Client: The target is the DH domain of mouse Pleckstrin homology domain-containing family G member 2: RLERVAREIVETERAYVRDLRSIVEDYLGPLMDGRALGLNMEQVGTLFANIEDIYEFSSELLEDLEGCSSAGGIAECFVQRSEDFDIYTLYCMNYPSSLALLRELSVSPPATLWLQERQAQLRHSLPLQSFLLKPVQRILKYHLLLQELGKHWAEGPDSGGREMVEEAIVSMTAVAWYINDM

The starting minibinder is: PRRRRRFTKEELREVLEGMIEAIIDFMAPFIEDFLRRNDGDGGDDDDEVIEFLEDFLEVIEELIAILEAL

Structure prediction before any mutation:
């Protein structure tokens, strides 16, 4: 039970990193370097925000998680990096602006065609806006996954494991919504 | 440890409401089109969309829960 939740955390992070890689390599890169759709740097920044920082961070987090041998080690990965998760705050704040730009592009036939053809070439069932939502989904999911890990910590007072999981939950909850909570 | 960047409760409410509104406005047509076009013959591509929709619902529920706690 505990091992199953820990494995889920790692496996879903791995899938998430793959999705982030696709956003960076398959959309951001062509829009930046190939100047597809004629977007300037400000527009590309509006669309993707700091997604590259999130990709780099999540790749490092995944590497740490894959090296863990225990659920306590999993929780420690989140606590050790807790301040670094603040990069998600910038992304979440920018997300409405990203969607507004996509909406503007969606009334342009050349832009709509490019996005549809790109999605088809990549064999994605989901459009770009769905991929861009994934970091918002992920940051909100971490505390839920850690809560599941904590529910299966059935032993009595644990000198490190339970407290580490609880600290990770508090940290991820704070990143998600900046509540001044004790 | 304390977070490095803080929202007031009011700023966080505005961010959350803006995110929920944007998500609903732009994603809802995609979801409705998927559900409307589903003739019961889902394929491998439908599994990816279904997984996304499940994650989407969890995100909306969590955002609403956070908003209600404010």
């Amino acid at each position: 039970r505990l091992e199953r939740v820990a494995r889920e955390i790692v496996e879903t992070e791995r899938a998430y990193v793959r999705d982030l890689r696709s956003i960076v390599e398959d959309y951001l890169g062509p829009l930046m370097d190939g100047r597809a759709l004629g977007l300037n740097m400000e527009q590309v920044g509006t669309l993707f925000a700091n997604i590259e920082d999130i990709y780099e961070f999540s790749s490092e987090l995944l590497e740490d998680l894959e090296g863990c041998s225990s659920a306590g080690g999993i929780a420690e990965c989140f606590v050790q990096r807790s301040e670094d998760f603040d990069i998600y705050t910038l992304y979440c704040m920018n997300y409405p602006s990203s969607l507004a730009l996509l909406r503007e592009l969606s009334v342009s036939p050349p832009a709509t065609l490019w996005l549809q053809e790109r999605q088809a070439q990549l064999r994605h069932s989901l459009p770009l806006q769905s991929f861009l939502l994934k970091p918002v989904q992920r940051i909100l999911k971490y505390h839920l996954l850690l809560q599941e890990l904590g529910k299966h910590w059935a032993e009595g007072p644990d000198s490190g494991g339970r407290e580490m999981v609880e600290e990770a939950i508090v940290s991820m909850t704070a990143v998600a919504w900046y509540i001044n909570d004790m | 440890p304390r977070r490095r960047r803080r929202f007031t409760k009011e700023e966080l409410r505005e961010v959350l409401e803006g995110m929920i509104e944007a998500i609903i406005d732009f994603m809802a047509p995609f979801i409705e089109d998927f559900l409307r076009r589903n003739d019961g013959d889902g394929g491998d591509d439908d599994d990816e969309v279904i997984e996304f929709l499940e994650d989407f619902l969890e995100v909306i529920e969590e955002l609403i829960a956070i908003l209600e706690a404010l």

Consultant: All structures here, and all verdicts on whether binding rises, falls or holds, are computed rather than measured.

Client: What happens on changing the binder's phenylalanine 52 to valine?

Consultant: Predicted binding is far stronger, and this variant becomes the template. The starting design has no reliable placement, whereas Val52, in the binder's second helix, rests against target Pro127. A compact hydrophobic side chain may fit where a ring cannot.

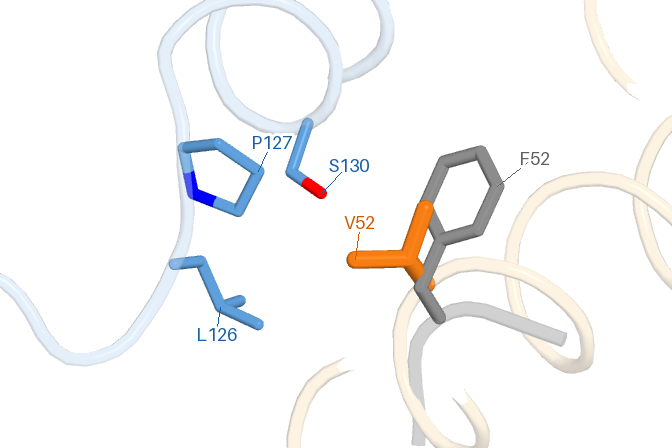
Phenylalanine 52 (gray, old binder superposed on the new pose) to valine (orange), with target Leu126, Pro127 and Ser130 (blue). In every panel, a dashed line is a polar contact in that particular model; the discussion ignores those that don't recur across predictions.

Client: And leucine 12 to threonine, in the first helix?

Consultant: The predicted effect is neutral, so the template stays. Both side chains lie against target Trp177 and Tyr178. Threonine adds a hydrogen bond to the Trp177 backbone, perhaps offsetting its smaller hydrophobic surface.

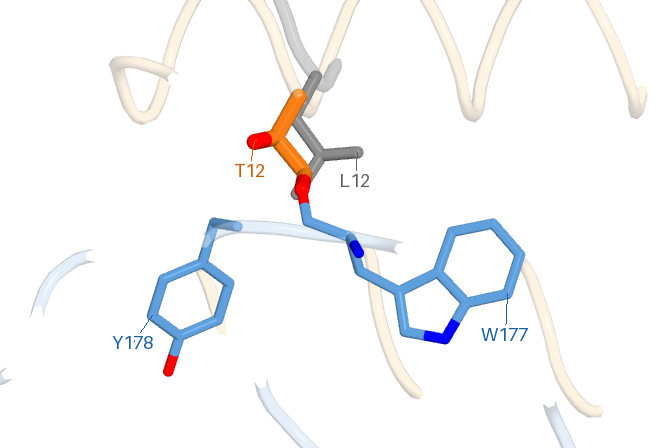
Leucine 12 to threonine, with target Trp177 and Tyr178.

Client: What about glutamate 62 to leucine?

Consultant: It performs about the same in silico and is not kept. Leucine retains glutamate's contact with target Leu140 and reaches Lys141, while binder Glu58 gains a hydrogen bond to target Gln137. Extra contacts need not bring an advantage.

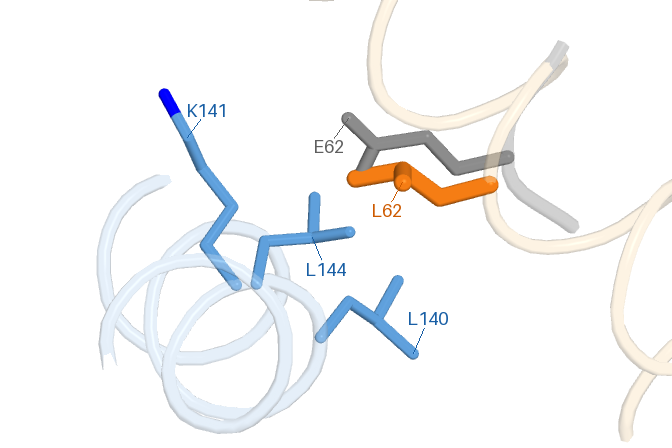
Glutamate 62 to leucine, with target Leu140, Lys141 and Leu144.

Client: Suppose we pair alanine 22 to leucine with isoleucine 66 to valine?

Consultant: That is expected to hurt badly, so both are dropped. The binder docks differently: position 22 leaves target Pro96 and only grazes Leu140, Ile179 and Asn180, while position 66 trades a faint touch on Leu140 for one on Leu144. Leucine may be too bulky beside Pro96, though the pairing obscures the cause.

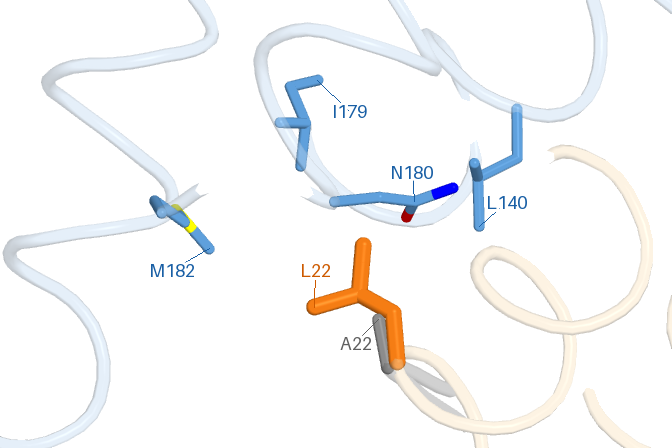
Alanine 22 to leucine, old binder superposed on the new pose, with target Leu140, Ile179, Asn180 and Met182.

Client: How does methionine 19 to phenylalanine fare?

Consultant: It underperforms by a wide margin in silico and is set aside. Methionine nestles against target Cys92, Pro96 and Val136. The ring exchanges Cys92 for Tyr95 and Trp177, but the binder shifts, and its Phe7, Ile23 and Phe56 lose contacts. This site probably needs a flexible side chain.

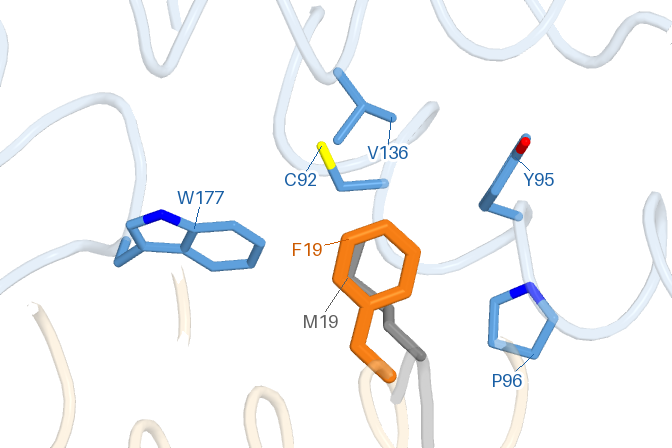
Methionine 19 to phenylalanine, with target Cys92, Tyr95, Pro96, Val136 and Trp177.

Client: And phenylalanine 56 to glutamine?

Consultant: Predicted binding is weaker, so phenylalanine stays. Its ring covers target Leu99, Gln129 and Leu133, whereas glutamine merely brushes the latter two. A polar amide seems a poor match for this largely hydrophobic patch.

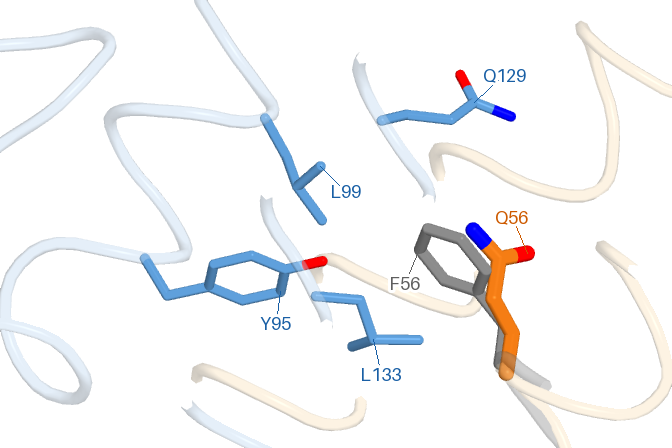
Phenylalanine 56 to glutamine, with target Tyr95, Leu99, Gln129 and Leu133.

Client: What does glutamate 48 to alanine do?

Consultant: The predicted effect is negative, and the template stands. Glutamate hydrogen-bonds to target Gln119 and leans on Pro127. Alanine, lacking both the reach and the polar tip, only skims Ser125 and Leu126.

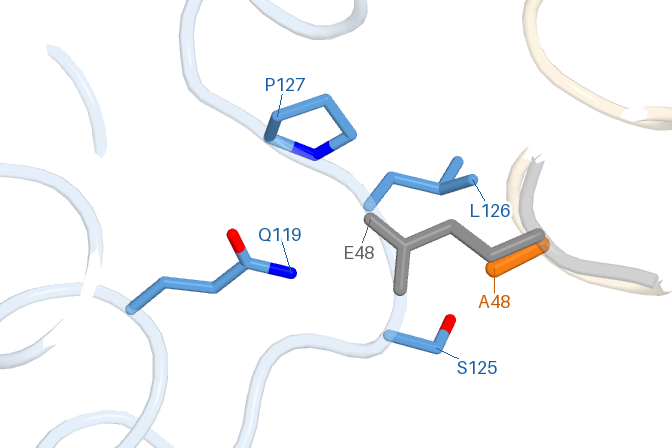
Glutamate 48 to alanine, with target Gln119, Ser125, Leu126 and Pro127.

Client: How about arginine 6 to tyrosine with glycine 18 to isoleucine?

Consultant: This variant is expected to be a weaker binder and is discarded. Arg6, in the binder's opening loop, forms a salt bridge with target Asp86; tyrosine gives that up for glancing contact with Tyr178 and Asn180. Ile18 meets target Pro96 more fully than glycine does. The lost charge pair is a plausible but unisolated cause.

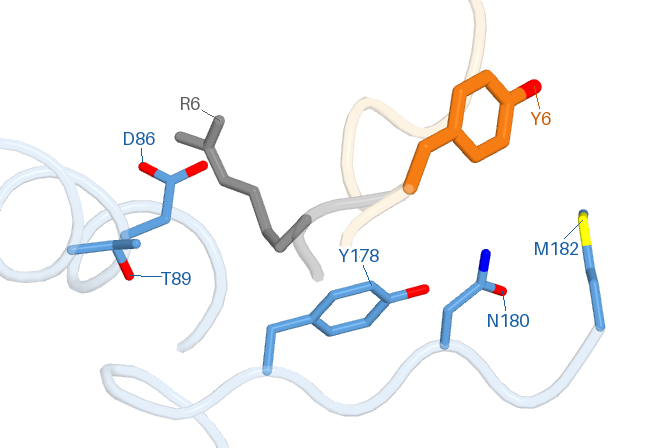
Arginine 6 to tyrosine, with target Asp86, Thr89, Tyr178, Asn180 and Met182.

Client: And arginine 4 to phenylalanine with phenylalanine 7 to leucine?

Consultant: The pair outperforms in silico and becomes the template. Arg4 hardly reaches target Ile179, while Phe4 settles on Leu90. Position 7 keeps target Thr89, swaps Met93 for Tyr178, and forms backbone-to-backbone hydrogen bonds with Trp177 and Ile179. Binder Val15 also meets target Cys92 and Met93. The loop seems better seated, though neither replacement can take sole credit.

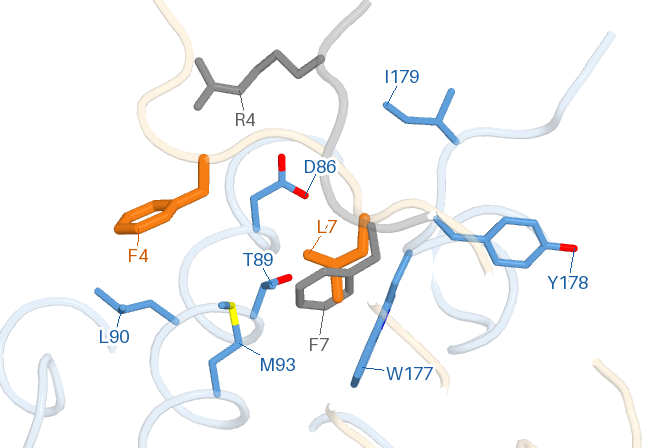
Arginine 4 to phenylalanine and phenylalanine 7 to leucine, with target Asp86, Thr89, Leu90, Met93 and Trp177 to Ile179.

Client: What of arginine 6 to glutamine with valine 59 to serine?

Consultant: Predicted binding is much weaker, so neither is kept. In this template, Arg6 hydrogen-bonds to the backbone of target Ala176 and lies along Trp177 to Ile179; glutamine holds no lasting contact. Val59 sits on target Leu133, while the small, polar serine just grazes Gln137. The binder shifts, losing hydrogen bonds from its Leu7 and Glu48. Either replacement could be responsible.

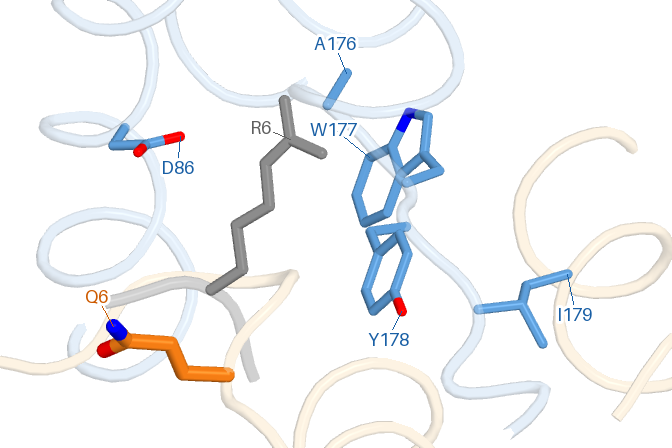
Arginine 6 to glutamine, with target Asp86 and Ala176 to Ile179.

Client: And leucine 12 to phenylalanine?

Consultant: Predicted binding is essentially unchanged, as is the template. The ring touches target Trp177 and Tyr178, just as leucine does. Together with the threonine result, this suggests a tolerant position.

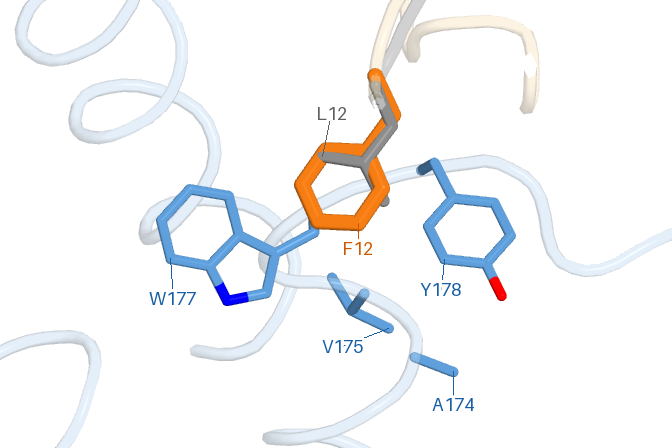
Leucine 12 to phenylalanine, with target Ala174, Val175, Trp177 and Tyr178.

Client: What follows from valine 52 to glycine?

Consultant: It is expected to hurt, so valine remains. Glycine loses target Pro127 and scarcely touches Leu126, while binder Glu48 moves its hydrogen bond from target Gln119 to Ser125. Position 52 appears to need a moderate size, between glycine and phenylalanine.

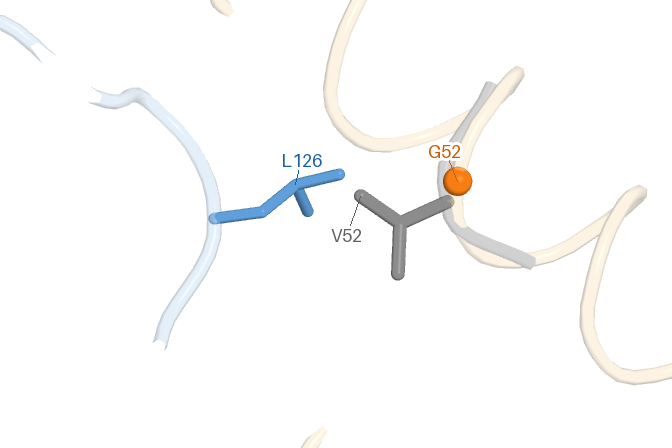
Valine 52 to glycine, old binder superposed on the new pose, with target Leu126.

Client: How does glutamate 58 to glycine do alongside isoleucine 66 to valine?

Consultant: It ties with the template in silico and is not adopted. Neither residue at 58 engages the target steadily. Ile66 rests on target Ala174, whereas valine just brushes Leu140. That this is tolerated points toward Leu22 as the earlier problem, although the template has since changed.

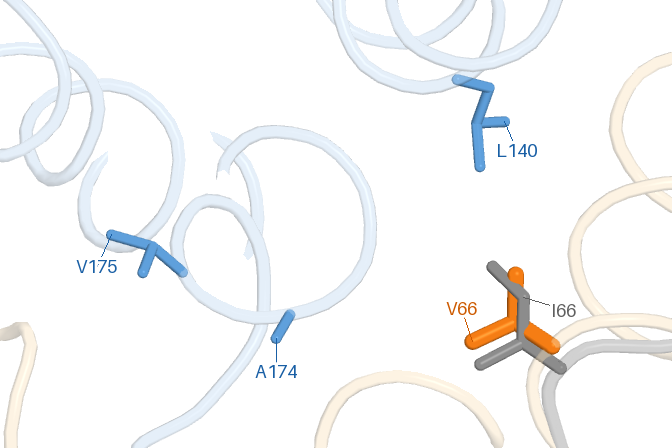
Isoleucine 66 to valine, with target Leu140, Ala174 and Val175.

Client: What about combining arginine 3 to histidine, leucine 12 to phenylalanine, proline 29 to glycine and aspartate 55 to glutamine?

Consultant: The combination is expected to help and becomes the template. Asp55 only skims the target, whereas the longer, neutral Gln55 hydrogen-bonds to Ser130 and Gln137 and lies against Leu133. Pro29 hardly meets target Arg103, but the Gly29 backbone hydrogen-bonds to it, and binder Asp33 adds a salt bridge there. Position 3 stays unengaged, and Phe12, neutral by itself, retains only target Tyr178. The new polar contacts may explain the gain, but their shares cannot be separated.

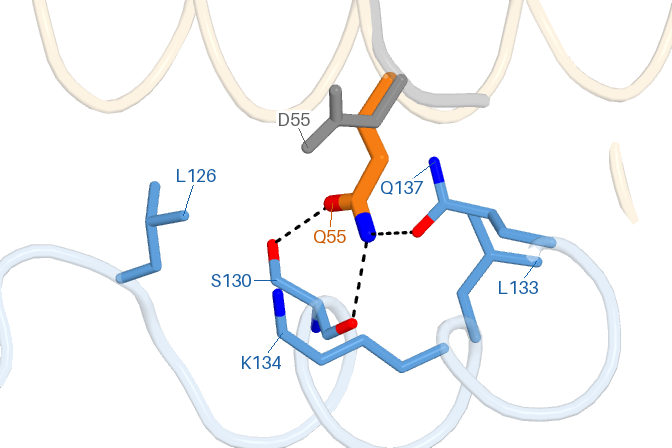
Aspartate 55 to glutamine, with target Leu126, Ser130, Leu133, Lys134 and Gln137.

Client: And glycine 18 to arginine?

Consultant: No real change in binding is predicted, so glycine stays. Both residues make only faint contact with target Pro96, suggesting room for a long, flexible side chain.

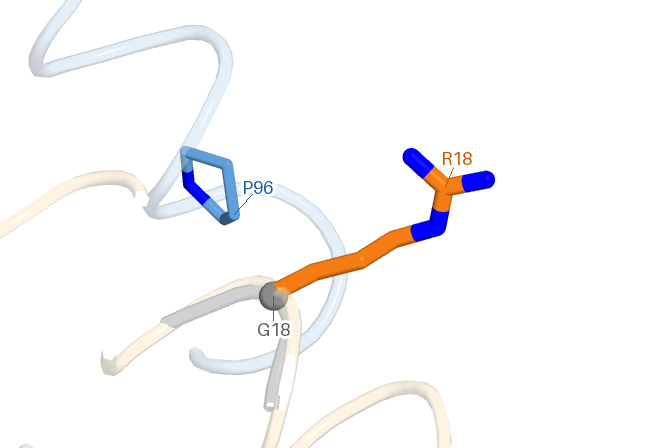
Glycine 18 to arginine, with target Pro96.

Client: Which design comes out best overall?

Consultant: The variant with His3, Phe4, Leu7, Phe12, Gly29, Val52 and Gln55, which is expected to be a far stronger binder than the start and has a confidently modelled interface: PRHFRRLTKEEFREVLEGMIEAIIDFMAGFIEDFLRRNDGDGGDDDDEVIEVLEQFLEVIEELIAILEAL

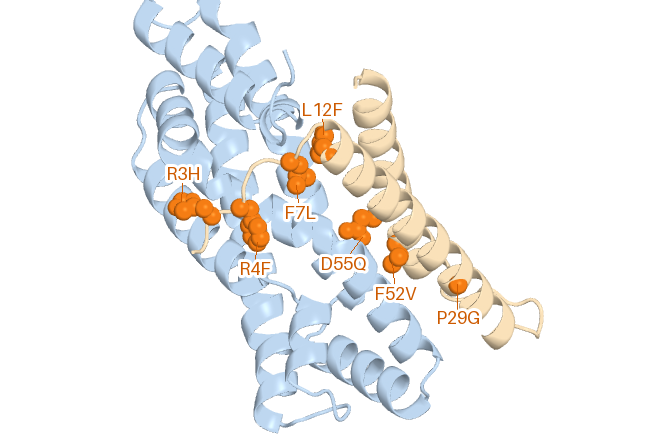
The final complex, target pale blue and binder pale orange, with side chains that differ from the start as orange spheres.

Client: So what does this target want from a binder?

Consultant: The predictions favor hydrophobic side chains fitted to their sites: compact Val52 on target Pro127, flexible Met19 on Cys92 and Pro96, and aromatic Phe56 on Gln129 and Leu133. Binder Ala22, Phe26 and Val59 extend that surface, though none is varied alone. In the binder's loop, they favor Phe4 on target Leu90 together with Leu7, whose backbone pairs with Trp177 and Ile179, and keeping Arg6.

Polar partners complete the modelled interface: binder Glu48 for target Gln119 and, less certainly, Gln55 for Ser130 and Gln137, plus Gly29 and Asp33 for Arg103. Binder positions 12, 18, 58, 62 and 66 look more forgiving. The predictions argue against phenylalanine at 19 or 52, glycine at 52, glutamine at 56 and alanine at 48, and more tentatively against bulk at 22 or serine at 59.